Biochemist: The target is a MarR-type helix-turn-helix domain protein, with this sequence: MSLSSLNTHLGYWLRYVSNHVSHAFAQKVEARGVTVAEWVVLRDLFDVEAIGPSRLSERLGLTRGAITKLADRLLVKGLIVRTANPDDARAHSLSLTEAGRALVPDLAADADANDAAFFGHLTADERAQIEGLLKGIVARRKLKAVPVD

The starting minibinder is: RRRVIVRYDARDPEGLALYRRYARAVAELAREDPRYSATFYRDGDYDYVVVRNRNGDALVELELRR

Folding the sequences together gives this model.
């Protein structure tokens, strides 16, 4: 009985490409002074005016402790602020500073450039086919979002 | 871009706790990432923590009134 070579599996190639895409993106993001995990928090805050840590935890699929650590690091970098909740003086919300709000489009452009660097040579049909196949697997297997770190 | 200034009062227990928490986060950041530096100093009735980037720009200032 012989075993299948790892490079005969689609999972091998998916992981190989995904690892390189992720590594290249992390380098771009870290060059701007934040980690990928911090980028994810900043990106989510861009879509809302302010949000509490519990809601942010739910939206991102991260623990409350992870959100707290990321928020503290972003706060001391001057990218977010903590504000009082108008409905509950003991609660707080997180929101972007002017610097944080200015940084998000730059990081988003890095994400776009990174995607283009790896996949920009694909035709529209090839891109649609790959996307459709991957989303089909997500739906068929009922896969959930995983935290980025 | 403008620095973010956050002010605390030592007579407010919640504010003092937040100041200490963020001052610790500053120390950790400066230790772990050479792109950031931190200055801790006192001036009159105030304690200050200032975070700067590689260019020397102040990003955050934590102020605690004692």
């Amino acid at each position: 009985m012989s075993l299948s070579s790892l490079n005969t599996h689609l999972g091998y190639w998916l992981r190989y490409v995904s690892n390189h895409v992720s590594h290249a993106f992390a380098q771009k993001v870290e060059a701007r002074g934040v980690t990928v995990a911090e980028w994810v928090v900043l990106r989510d805050l861009f879509d809302v005016e302010a949000i509490g840590p519990s809601r942010l935890s739910e939206r991102l699929g991260l623990t409350r402790g992870a959100i707290t650590k990321l928020a503290d690091r972003l706060l001391v970098k001057g990218l977010i602020v903590r504000t009082a909740n108008p409905d509950d003086a003991r609660a707080h919300s997180l929101s972007l500073t002017e610097a944080g709000r200015a940084l998000v489009p730059d990081l988003a452009a890095d994400a776009d450039a990174n995607d283009a660097a790896f996949f920009g040579h694909l035709t529209a049909d090839e891109r649609a086919q790959i996307e459709g196949l991957l989303k089909g697997i997500v739906a068929r297997r009922k896969l959930k979002a995983v935290p980025v770190d | 871009r403008r620095r973010v200034i956050v002010r605390y009062d030592a007579r407010d227990p919640e504010g003092l706790a937040l100041y200490r928490r963020y001052a610790r986060a500053v120390a950790e950041l400066a230790r772990e990432d050479p792109r950031y530096s931190a200055t801790f100093y006192r001036d009159g009735d105030y304690d200050y923590v200032v975070v700067r980037n590689r260019n020397g720009d102040a990003l955050v200032e934590l102020e605690l009134r004692r």

How does it sit?

Structural biologist: Its first helix lies across the target helix bearing Asp72, Leu75, Val76 and Lys77. The loop that follows reaches the target's backbone at Glu30 and Gly33, while the binder's strands meet Val76 through Gly78 and Thr97, and its N-terminus reaches Glu98. All structures and outcomes here come from a computational model and have not been verified by measurement.

Biochemist: What does Leu29Ile do, in the binder's helix?

Structural biologist: Predicted affinity falls. Isoleucine keeps leucine's contact with the target's Lys77 and adds Arg73, but the binder's Arg2 loses its salt bridge to Glu98. Branching near the backbone may suit this helical site less well.

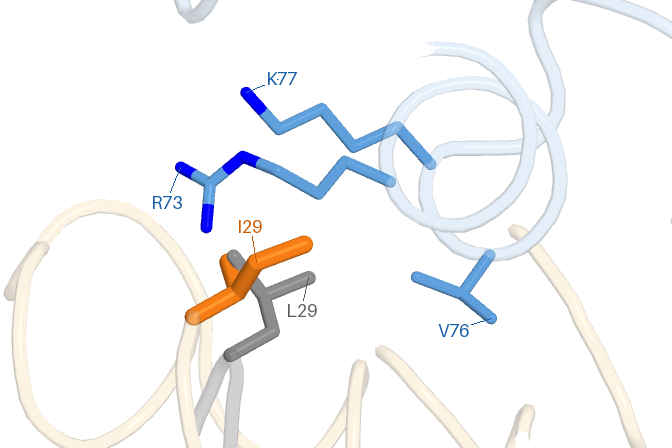
Leu29Ile beside Arg73, Val76 and Lys77, with the old side chain gray, the new one orange and target residues blue. In every panel, a dashed line is a polar contact in that particular model; the text goes by what most predictions agree on, which may be fewer bonds.

Biochemist: And Tyr22Phe, in the same helix?

Structural biologist: Predicted affinity falls sharply. The parent's tyrosine rests against the target's Asp72 and Leu75, whereas the variant cannot be placed reliably. Only the hydroxyl is removed, which suggests that this polar tip matters.

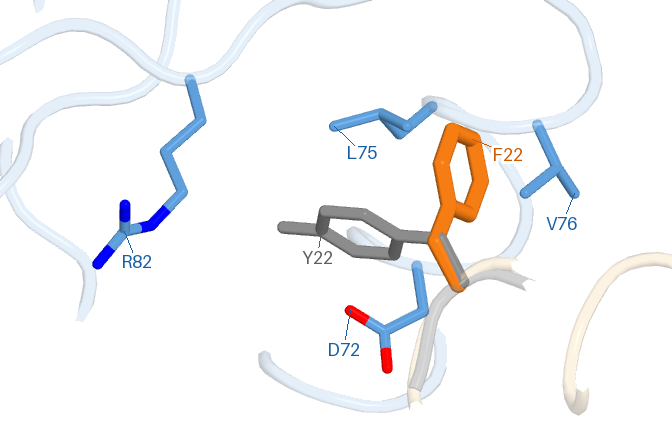
Tyr22Phe laid onto the parent's pose, near target Asp72, Leu75, Val76 and Arg82.

Biochemist: What about Leu29Asp?

Structural biologist: It is predicted to be very harmful, and no dependable binding arrangement emerges. An acid might seem a good partner for the target's Lys77, but leucine probably uses the lysine's hydrocarbon stem, which short, charged aspartate would cover poorly.

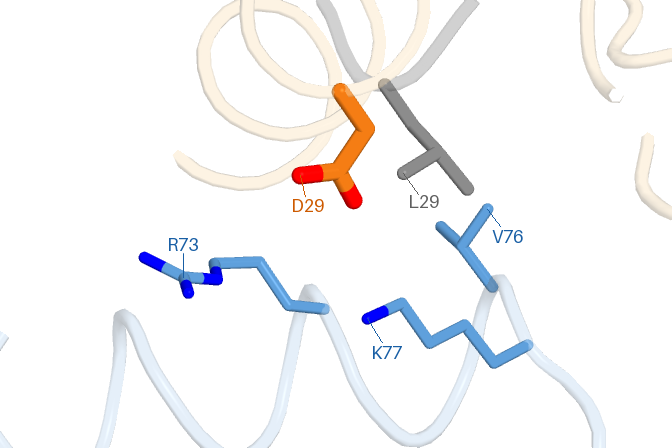
Leu29Asp with target Arg73, Val76 and Lys77.

Biochemist: How does Leu29Gln fare?

Structural biologist: Again predicted affinity drops steeply, with the binder's position uncertain. Glutamine is uncharged and longer than aspartate, so the site beside the target's Lys77 seems to need a nonpolar side chain, preferably of leucine's shape.

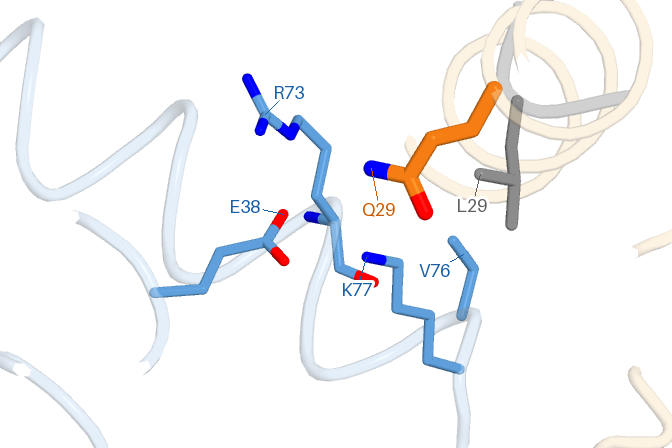
Leu29Gln laid onto the parent's pose, near target Glu38, Arg73, Val76 and Lys77.

Biochemist: What happens with Leu59His, in the binder's fourth strand?

Structural biologist: The replacement is predicted to be harmful. Leucine only grazes the target's Lys77 and Gly78, and histidine makes no lasting contact. Elsewhere, the binder's Arg35 gains contact with Gly33, while its Val4 leaves Thr97.

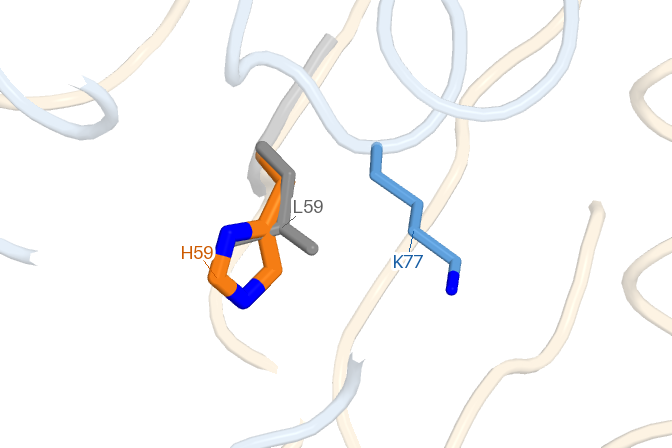
Leu59His near target Lys77.

Biochemist: And Leu59Tyr?

Structural biologist: Predicted affinity falls here too. Tyrosine also fails to engage the target; the binder's Val60 loses Val76, though its Arg2 picks up Ala99. Either ring may disturb how the strands sit, an effect that would be indirect.

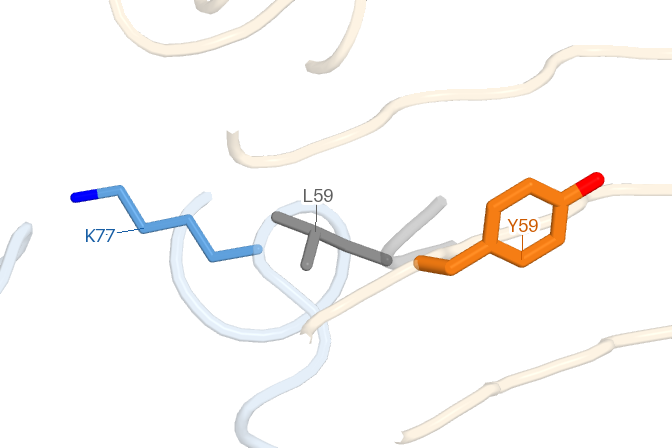
Leu59Tyr near target Lys77.

Biochemist: Back in the helix, what does Ala25Phe do?

Structural biologist: A large loss of affinity is predicted. Alanine's methyl group sits against the target's Val76, and with phenylalanine the model finds no convincing fit. The ring is probably too bulky for the gap between the helices.

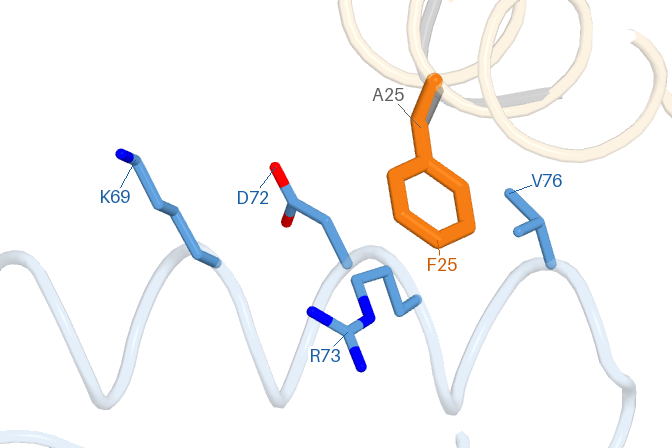
Ala25Phe laid onto the parent's pose, near target Lys69, Asp72, Arg73 and Val76.

Biochemist: What about Arg2Trp, near the N-terminus?

Structural biologist: It is predicted to be harmful. Tryptophan still touches the target's Glu98 but cannot form arginine's salt bridge. In this parent, an aromatic surface seems a poor substitute for the charge pairing.

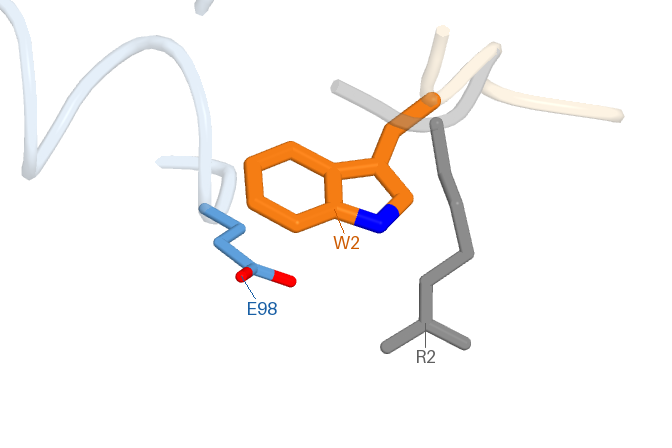
Arg2Trp beside target Glu98.

Biochemist: And Val60Phe, in the fourth strand?

Structural biologist: Predicted affinity hardly moves. Valine touches the target's Val76 and Lys77, while phenylalanine touches Leu75 and Val76, apparently trading one nonpolar contact for another. The parent keeps valine.

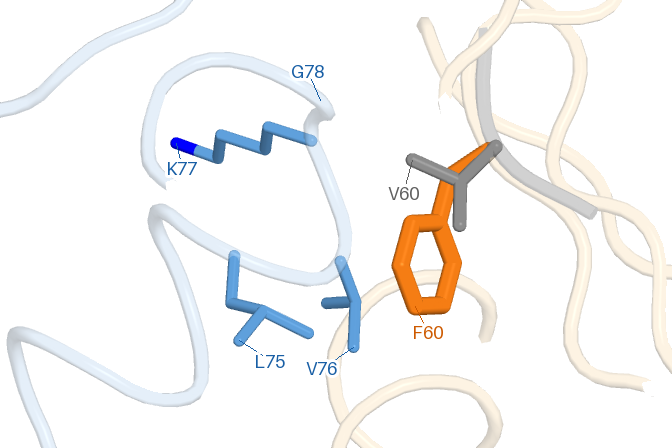
Val60Phe with target Leu75, Val76, Lys77 and Gly78.

Biochemist: What does Ala25Thr do?

Structural biologist: Predicted affinity rises. Where alanine meets only the target's Val76, threonine also reaches Asp72 and Arg73. Its modest size and mixed polar and nonpolar character plausibly fill the gap without crowding it. The gain comes even though the binder's Arg2 loses its bridge to Glu98, and this variant becomes the parent.

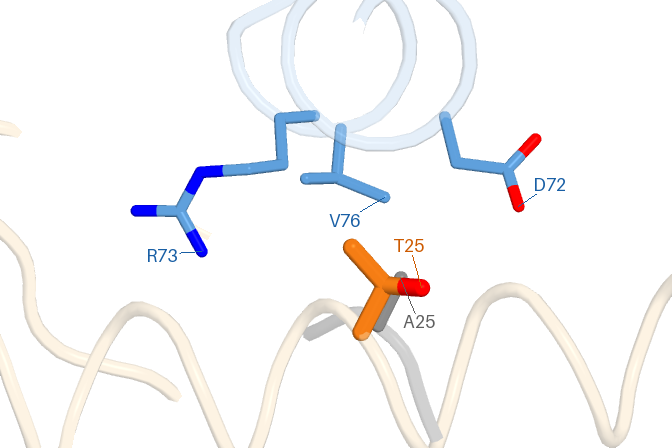
Ala25Thr with target Asp72, Arg73 and Val76.

Biochemist: On that parent, how does Tyr22Leu fare?

Structural biologist: It is predicted to be very harmful. Leucine touches the target's Asp72 and Leu75 just as tyrosine does, so those contacts don't explain the loss. Like phenylalanine, though, it has no polar tip.

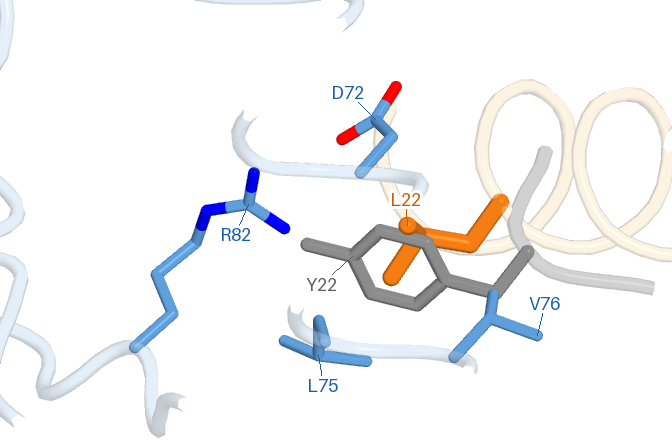
Tyr22Leu with target Asp72, Leu75, Val76 and Arg82.

Biochemist: What about Glu32Val, at the end of the helix?

Structural biologist: Predicted affinity falls a long way. In this parent the glutamate forms a salt bridge with the target's Arg73; with valine, the binder has no reliable placement. The lost charge pair is a likely cause, though valine also favors helices less.

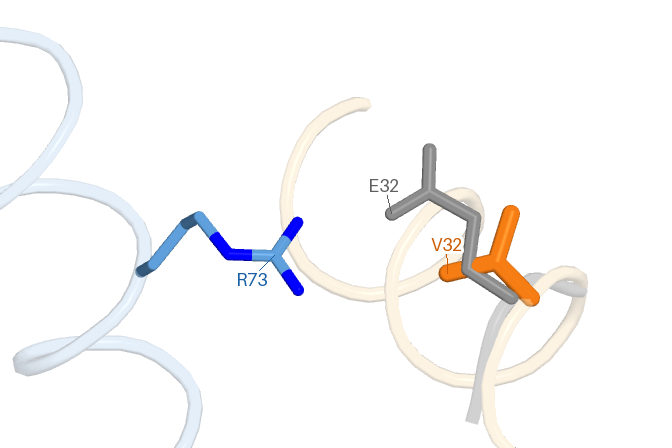
Glu32Val laid onto the parent's pose, near target Arg73.

Biochemist: And Arg35Tyr, in the following loop?

Structural biologist: That is predicted to be helpful. Arginine hydrogen-bonds to the backbone of the target's Glu30 and touches Gly33. Tyrosine lies along Ala31, Arg32 and Gly33 and bonds to the backbone of Arg32, while the binder's Arg54 gains a hydrogen bond to the backbone of Ala31. A flat ring probably covers this helix end better than a flexible chain. The new parent carries Ala25Thr/Arg35Tyr.

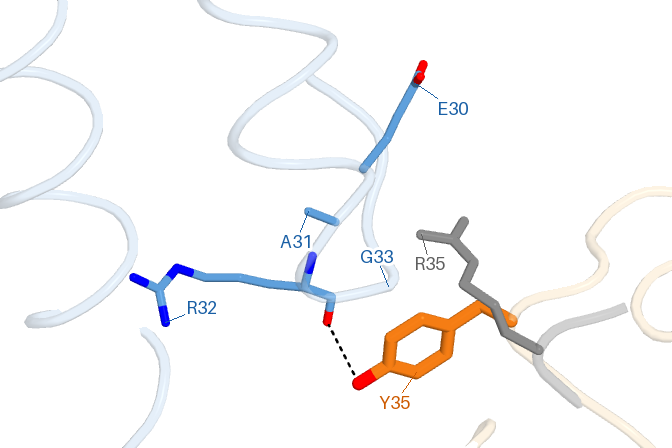
Arg35Tyr with target Glu30, Ala31, Arg32 and Gly33.

Biochemist: What happens with Thr25His?

Structural biologist: Predicted affinity drops sharply. Histidine gains a hydrogen bond to the target's Asp72 and still touches Val76, but gives up threonine's contact with Arg73. Taken with phenylalanine, this suggests that rings are too large here, even one that can hydrogen-bond.

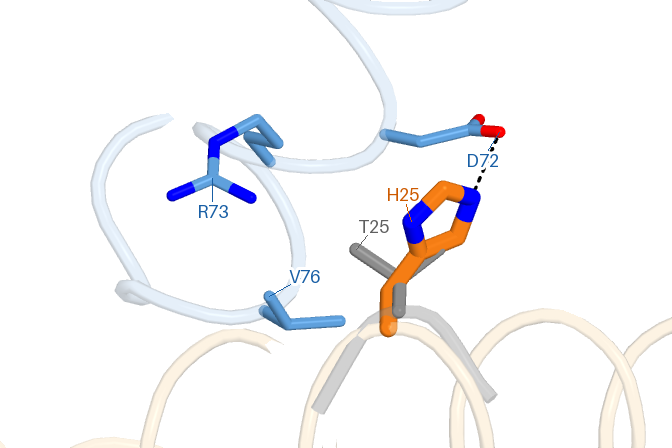
Thr25His with target Asp72, Arg73 and Val76.

Biochemist: And next door, Val26Ala?

Structural biologist: It is predicted to be harmless, without being a gain. Alanine still reaches the target's Val76, so a methyl group seems sufficient. Contact with Lys77 passes from the binder's Val60 to its Leu59. The parent retains valine.

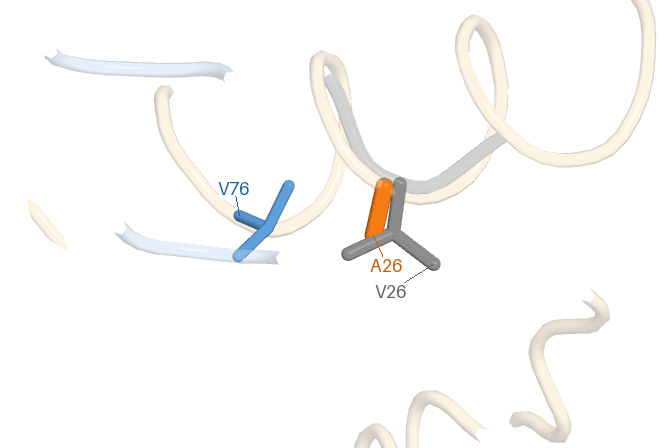
Val26Ala beside target Val76.

Biochemist: What does Tyr36Phe do, in the loop?

Structural biologist: Predicted affinity stays about level. Phenylalanine loses the hydrogen bond to the backbone of the target's Gly33 but still lies against Gly33 and Lys77. Here the ring appears to matter more than the hydroxyl. The parent is unchanged.

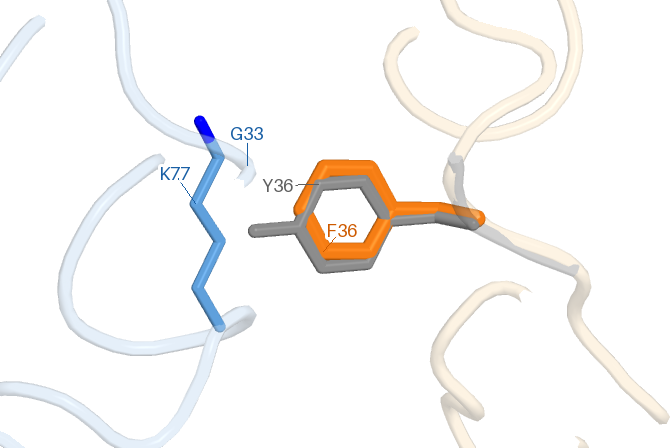
Tyr36Phe with target Gly33 and Lys77.

Biochemist: How about Tyr22Asp?

Structural biologist: Predicted affinity falls, though less than with phenylalanine or leucine on their earlier parents. Tyrosine's packing against the target's Asp72, Leu75 and Val76 is lost, and the new acid sits close to the like charge of Asp72. It also forms a salt bridge with the target's Arg82, which may soften the loss.

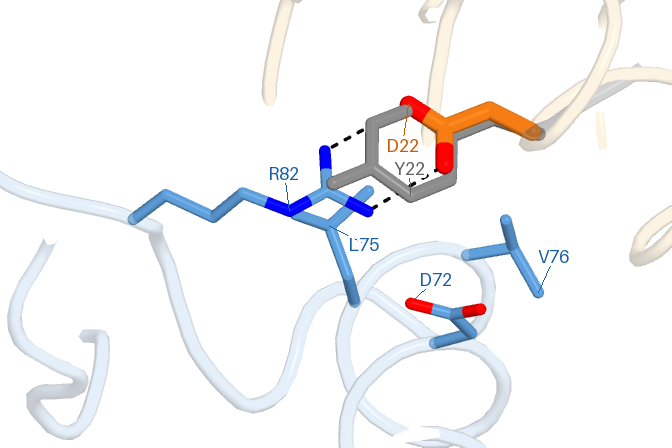
Tyr22Asp with target Asp72, Leu75, Val76 and Arg82.

Biochemist: And Arg1Gly, at the N-terminus?

Structural biologist: Little change in affinity is predicted. In this parent, arginine touches the target's Glu98 and Ala99 and forms a salt bridge with Glu98; glycine keeps none of that. An exposed bridge at a mobile chain end may be worth little. The replacement is not carried forward.

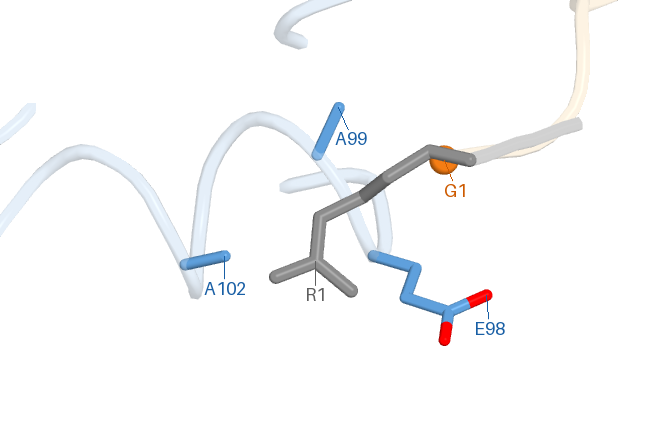
Arg1Gly near target Glu98, Ala99 and Ala102.

Biochemist: What about Arg21Glu, in the helix?

Structural biologist: It is predicted to be very harmful. The salt bridge to the target's Asp72 gives way to one with Arg82, and the binder's Val60 loses Lys77. The reversed charge probably shifts the helix, and the new pairing does not appear to compensate.

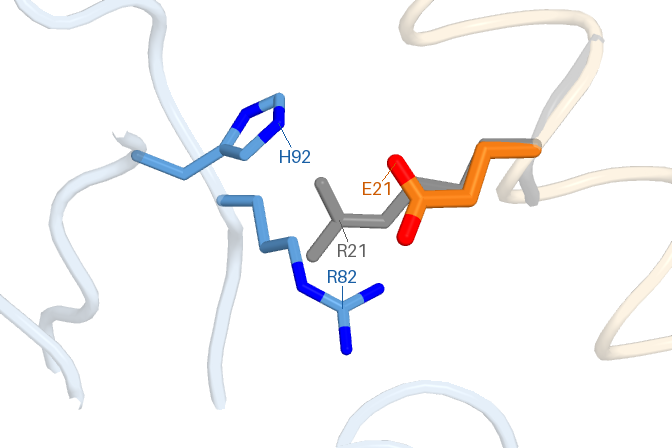
Arg21Glu with the parent laid onto the variant's pose, near target Arg82 and His92.

Biochemist: Which design comes out best overall?

Structural biologist: Ala25Thr/Arg35Tyr, with a confidently modelled interface and predicted affinity far above the start. Its sequence is: RRRVIVRYDARDPEGLALYRRYARTVAELAREDPYYSATFYRDGDYDYVVVRNRNGDALVELELRR

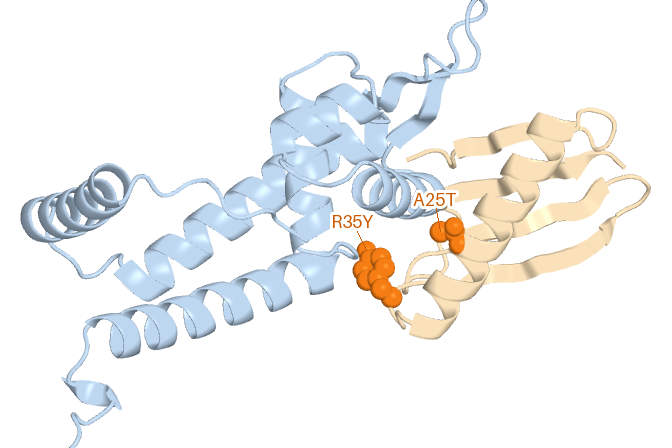
The final complex, with the target pale blue, the binder pale orange and the Ala25Thr/Arg35Tyr side chains as orange spheres.

Biochemist: So what does this target want from a binder?

Structural biologist: The predictions favor a helix fitted closely around the target's Val76, with charges matched on either side: the binder's Arg21 for Asp72 and its Glu32 for Arg73. Between them, the binder does best with tyrosine at 22, offering both a ring and a polar tip, a compact threonine at 25, and leucine at 29 against Lys77. In the binder's loop, tyrosine at 35 covers the target's Ala31 through Gly33, and either tyrosine or phenylalanine serves at 36.

There is latitude at binder positions 1, 26 and 60, although tryptophan at 2 is disfavored in the starting design. The predictions argue against rings at 25 or 59, polar or beta-branched side chains at 29, replacing Tyr22, and removing or reversing the charges at 21 and 32. An added hydrogen bond or salt bridge is no assurance of better predicted affinity if the side chain fits its site poorly.